# Designing a minibinder against the SND1 TNase-like domain

Target, the TNase-like domain of human Staphylococcal nuclease domain-containing protein 1 (SND1): KPVNAIIEHVRDGSVVRALLLPDYYLVTVMLSGIKCPTFRREADGSETPEPFAAEAKFFTESRLLQRDVQIILESCHNQNILGTILHPNGNITELLLKEGFARCVDWSIAVYTRGAEKLRAAERFAKERRLRIWRD

Starting design, a helical binder of 64 residues: MKEPKDYTELLIMVGKATNRRIKEKGKATKEDVIEFIKKYSKTISVESMLERMRRYKEFREILQ

The target site spans strands and a loop, combining greasy side chains (I6, L19, L21, Y24) with polar Q66 and acidic E8 and D68. The binder meets it with helices 1, 3 and 4 and the loop before helix 4. All structures and binding effects here come from computation, not measurement.

Each variant builds on the current lead, initially the starting design. From here on, residues belong to the binder unless marked as the target's.

## 1. What does G15A+N19H do?

Prediction: A large loss. In helix 1, G15 grazes target Y24, and N19 hydrogen-bonds to the backbone of target P22. The variant has no reliable placement on the target. Alanine may crowd the tyrosine, or histidine may spoil the hydrogen bond.

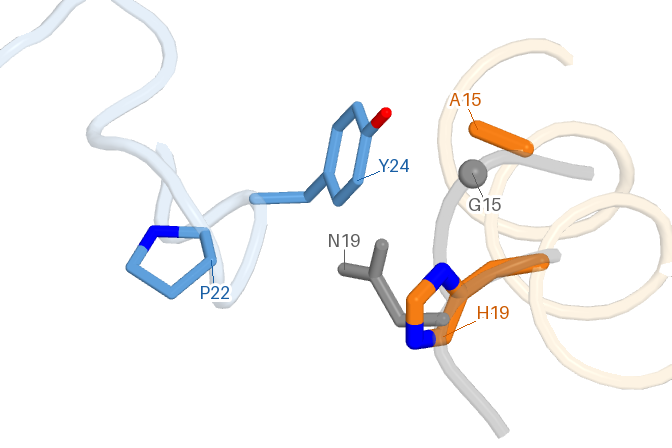
G15A+N19H near target P22 and Y24, with old side chains gray, new ones orange and target residues blue. The close-ups each come from a single predicted structure, whose polar contacts are dashed; the text goes by what most predictions agree on, which may be fewer bonds.

## 2. How does G15Y+K16W+R52Y+E58V fare?

Prediction: Binding is predicted to suffer greatly, and no dependable complex emerges. Bulky rings replace G15 and K16 beside target Y24, R52Y removes the charge that pairs with target E8, and E58V alters the residue resting on target L21. Crowding and lost charge pairing are both plausible causes.

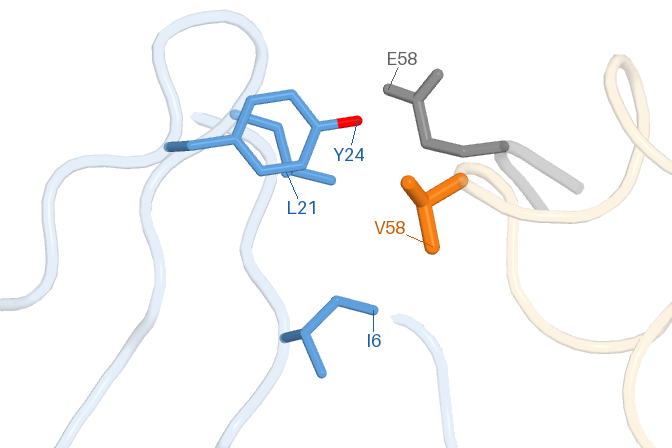
E58V with target I6, L21 and Y24.

## 3. What follows from L11M+R52K?

Prediction: The pair is predicted to impair binding. L11 lies against target L19, whereas methionine meets target Y24. Lysine preserves the salt bridge from helix 3 to target E8. Elsewhere, T8 gains contact with target L26, but packing is lost between T8 and target E8, Y56 and target D68, and E58 and target L21. Even conservative changes can apparently loosen the surrounding fit.

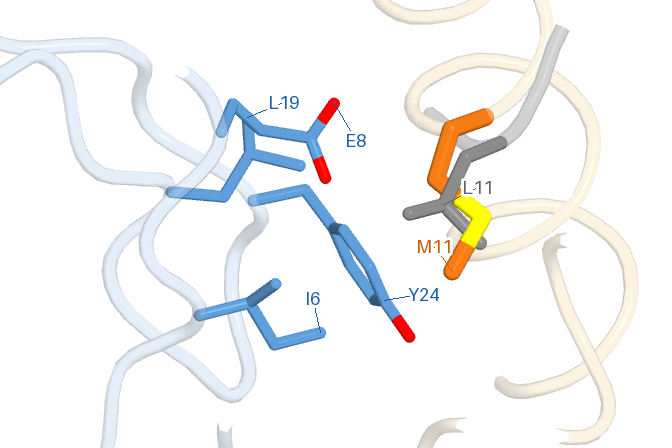
L11M with target I6, E8, L19 and Y24.

## 4. What about L11N+N19M+Y56N+R60N?

Prediction: A large loss, with no trustworthy binding geometry. In the current lead, the loop residue Y56 nestles against target I6, Q66 and D68 and hydrogen-bonds to target E8, a reach asparagine is unlikely to match. The side chains that meet target L19 and P22 also change, and R60N removes a salt-bridge partner for target D68, so no single cause can be assigned.

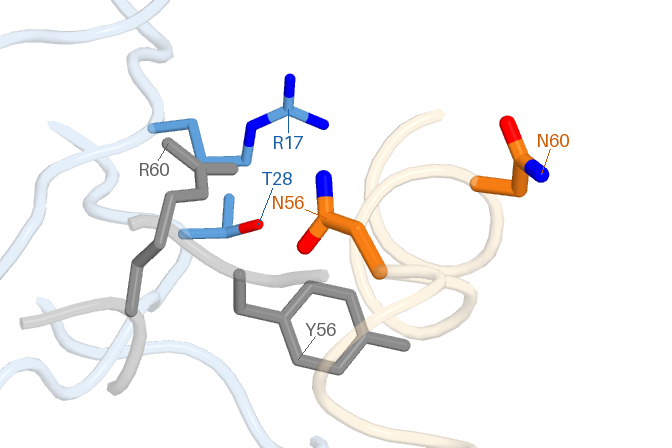
Y56N+R60N with target R17 and T28, the old binder overlaid on the new pose.

## 5. What is the effect of K57S+E58P?

Prediction: These changes are predicted to improve binding, and the variant becomes the current lead. Serine keeps K57's backbone hydrogen bond to target D68 and replaces its packing there with a side-chain hydrogen bond. Proline retains the contact with target L21, although Y56 stops touching target D68. The added bond, a stiffer start to helix 4 or the removal of an acid near target D68 could each contribute.

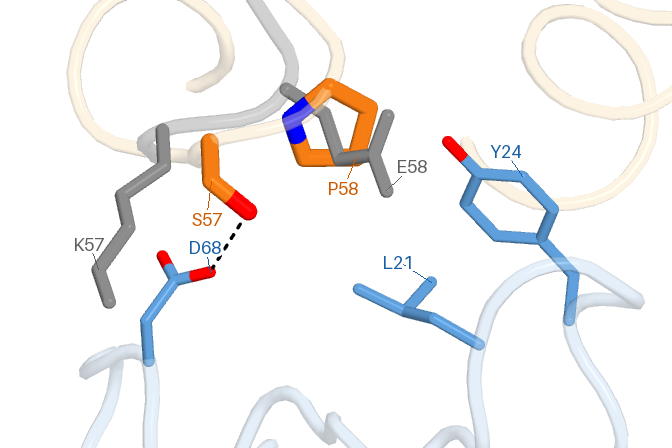
K57S+E58P with target L21, Y24 and D68.

## 6. Where does S48E+P58R take the design?

Prediction: To a large predicted loss. S48 in helix 3 has no lasting target contact, while P58 sits against target L21. The variant cannot be placed reliably, so contacts do not reveal which change is responsible.

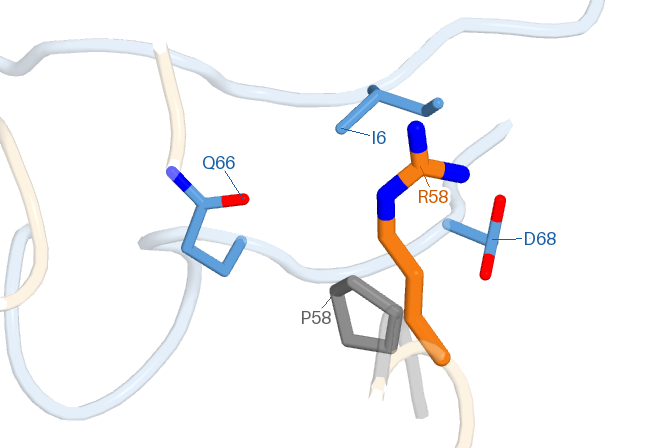
P58R with target I6, Q66 and D68, the old binder overlaid on the new pose.

## 7. What happens with I22K+F36L+P58R+E61K?

Prediction: A gain, and all four changes pass into the current lead. Only position 58 steadily touches the target. Where proline met target L21, arginine lies against target I6 and D68, forming a salt bridge and a backbone hydrogen bond with the latter.

Nearby, S57 moves its backbone hydrogen bond from target D68 to the backbone of target Q66, and its side chain bonds to the backbone of target D68. R55 still leans on target Q66 but loses its hydrogen bond, and L11 eases off target L19.

Charge pairing is an appealing explanation, but P58R also appears in variant 6, so the accompanying changes evidently matter.

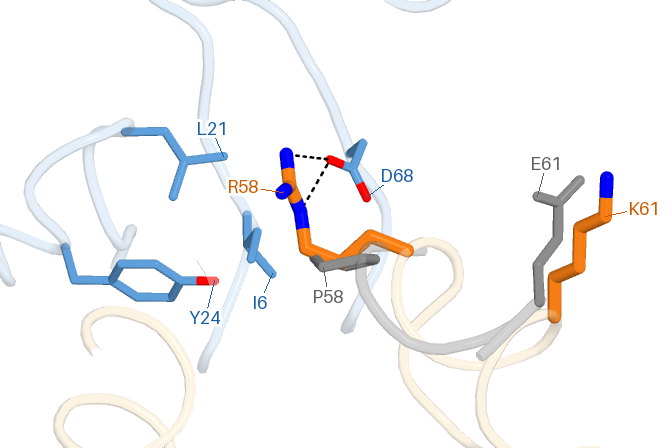
P58R+E61K with target I6, L21, Y24 and D68, the old binder overlaid on the new pose.

## 8. How does I12V+F59Y compare?

Prediction: Binding is essentially unchanged, and the current lead stays. Valine, like isoleucine, contacts target L19 and Y24. F59 only brushes target Y24, whereas tyrosine hydrogen-bonds to it, as R58 now does too. The added bonds bring no net predicted gain.

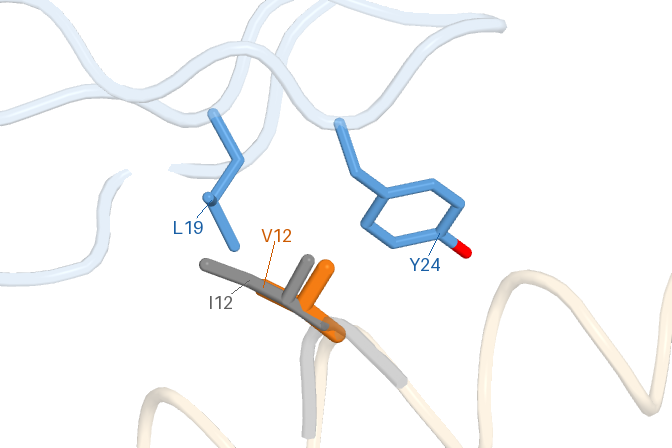
I12V with target L19 and Y24.

## 9. What does R52E do?

Prediction: This change is predicted to impair binding severely. The salt bridge to target E8 disappears, glutamate finds no stable partner, and the binder adopts another pose. Two acids facing each other probably repel, which suggests that positive charge at 52 helps orient the binder.

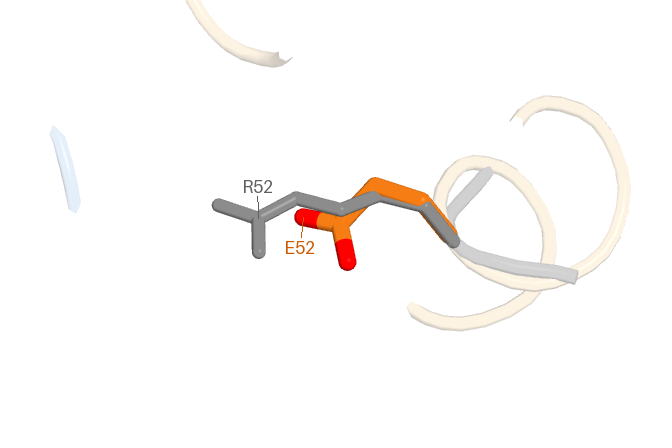
R52E, the old binder overlaid on the new pose, with no target residue near enough to draw.

## 10. What comes of Y7L+R58E?

Prediction: A large loss. Position 7 makes no steady contact either way. Position 58 leaves target I6 and D68 to lie against and hydrogen-bond with target Y24. L11 gains packing with target L19 and Y24, and R52 with target Q66. However, I12 loses target Y24, and both R55's packing and S57's backbone bond with target Q66 go. Repulsion from target D68 may drive this shift, although the starting design accommodates E58 in different surroundings.

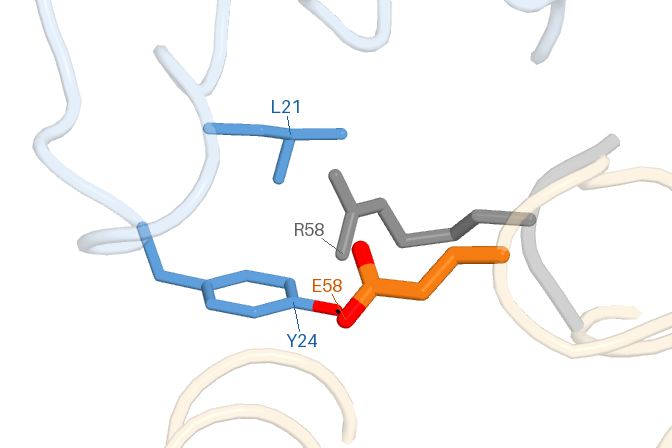
R58E with target L21 and Y24, the old binder overlaid on the new pose.

## 11. How does R20E fare?

Prediction: It is predicted to improve binding and joins the current lead. Neither arginine nor glutamate at this helix 1 position holds a target contact, so contacts do not explain the gain. One possibility is better charge balance in a stretch rich in lysine and arginine.

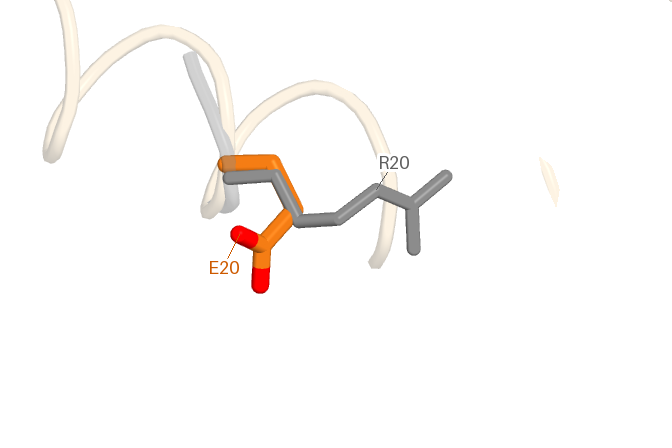
R20E, with no target residue near enough to draw.

## 12. What does I12V do alone?

Prediction: A loss. The shorter side chain keeps target Y24 but no longer reaches target L19. N19 also loses its hydrogen bond to target P22, while R58 picks up a backbone bond to target D68. Isoleucine's extra carbon may help seat helix 1. In variant 8, valine still reaches target L19, so its cost seems to depend on context, perhaps on F59Y.

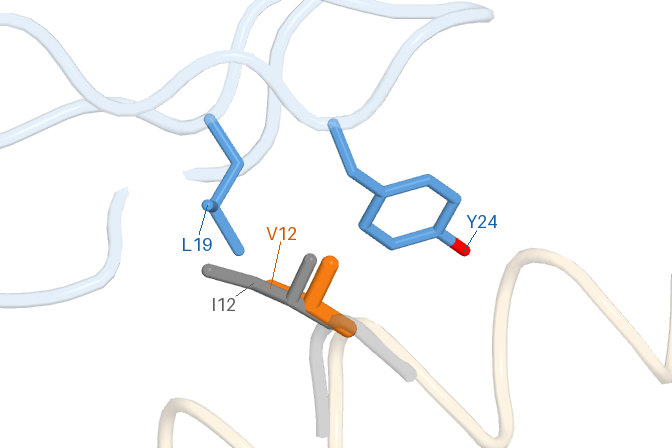
I12V with target L19 and Y24.

## 13. What about I12M+K16H+N19W+R58H?

Prediction: A steep loss, with no credible bound arrangement. The changes rework the face of helix 1 that meets target L19, Y24 and P22. Histidine at 58, shorter than arginine and mostly neutral, is also unlikely to sustain the salt bridge to target D68. These effects cannot be separated.

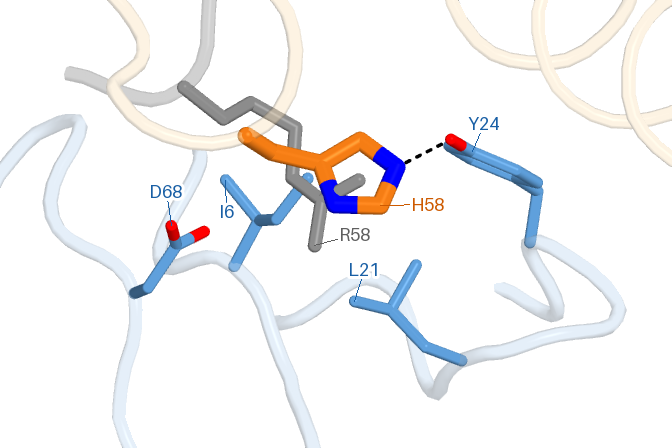
R58H with target I6, L21, Y24 and D68.

## 14. What results from L11A+R52S+Y56H+R58I?

Prediction: The set is predicted to impair binding greatly, leaving the binder's position uncertain. L11 makes only glancing contact in the current lead, but R52 and R58 pair with target E8 and D68, and Y56 spans target I6, E8 and Q66. Removing those charges while shrinking the ring probably strips out much of the interface.

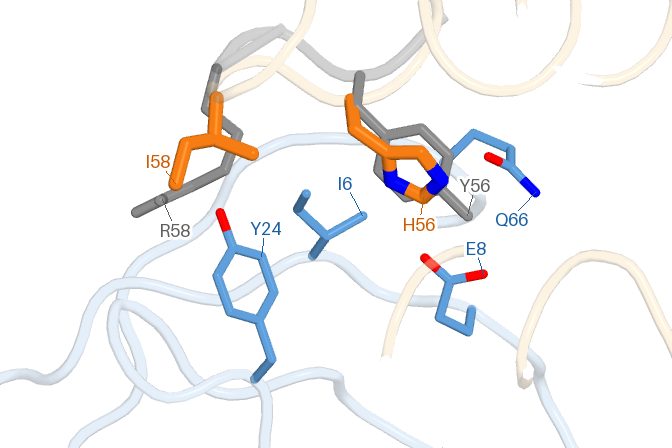
Y56H+R58I with target I6, E8, Y24 and Q66, the old binder overlaid on the new pose.

## 15. How does T8H+G15Y turn out?

Prediction: A large loss, without a convincing complex. T8 both touches and hydrogen-bonds to target E8, a fit histidine may not reproduce. Tyrosine adds a large ring where G15 skims target Y24, possibly pushing helix 1 away.

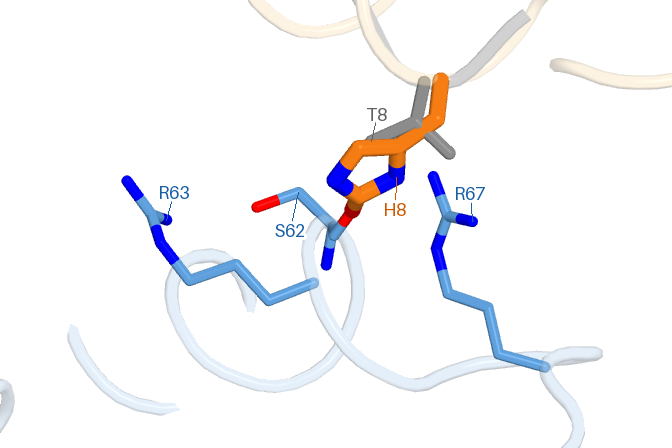
T8H with target S62, R63 and R67, the old binder overlaid on the new pose.

## 16. What is the effect of G15F+N19F+S57D+R58I?

Prediction: Binding is predicted to weaken sharply, and no reliable pose is found. The phenylalanines add bulk near target Y24 and remove the side-chain bond to target P22. S57D puts an acid where serine bonds to target D68, while R58I removes the neighbouring positive charge. Any of these could contribute.

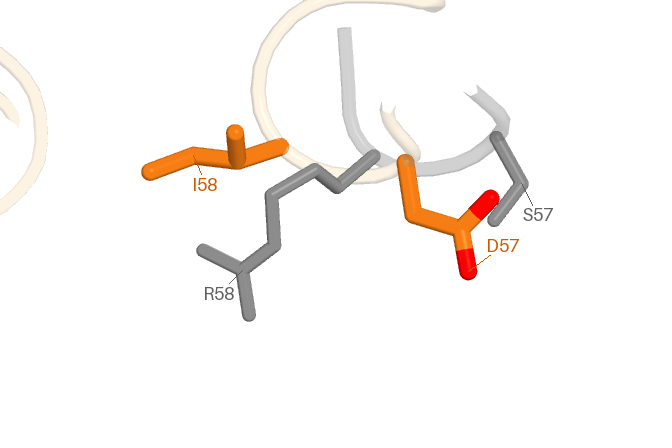
S57D+R58I, the old binder overlaid on the new pose, with no target residue near enough to draw.

## Which design comes out best?

Variant 11 carries R20E+I22K+F36L+K57S+E58R+E61K relative to the start, and shows a large predicted gain over it, with a confidently modelled interface.

Final sequence: MKEPKDYTELLIMVGKATNERKKEKGKATKEDVIELIKKYSKTISVESMLERMRRYSRFRKILQ

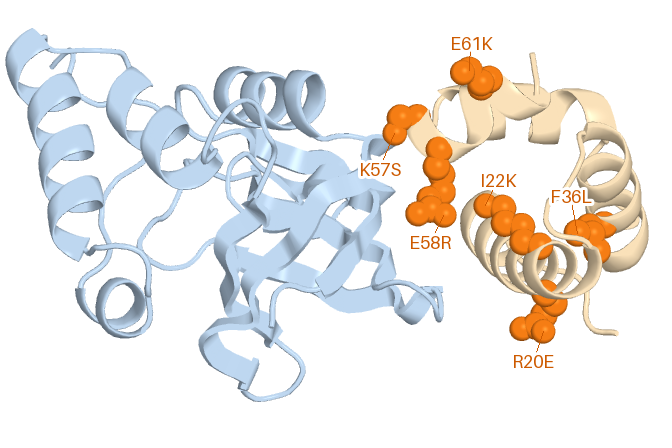
The final complex, with the target pale blue, the binder pale orange and side chains that differ from the start as orange spheres.

## What does this target want from a binder?

The predictions favor positive side chains facing the target's acids: R52 for target E8 and R58 for target D68. The evidence is most direct at 52, since 58 never changes alone. Between them, the preferred design has aromatic Y56 covering target I6, E8 and Q66, the long R55 side chain against target Q66, and small, polar S57 hydrogen-bonding to target Q66 and D68.

Along helix 1, the predictions favor T8's hydroxyl at target E8, hydrophobic I12 across target L19 and Y24, K16's long chain on target Y24, and N19's amide at the backbone of target P22. Away from direct contact, they prefer glutamate to arginine at 20.

They argue against acids at 52 and probably 58, and against shortening I12 alone. Replacing Y56 or enlarging G15 also looks risky: every such variant shows a large predicted loss, though always alongside other changes.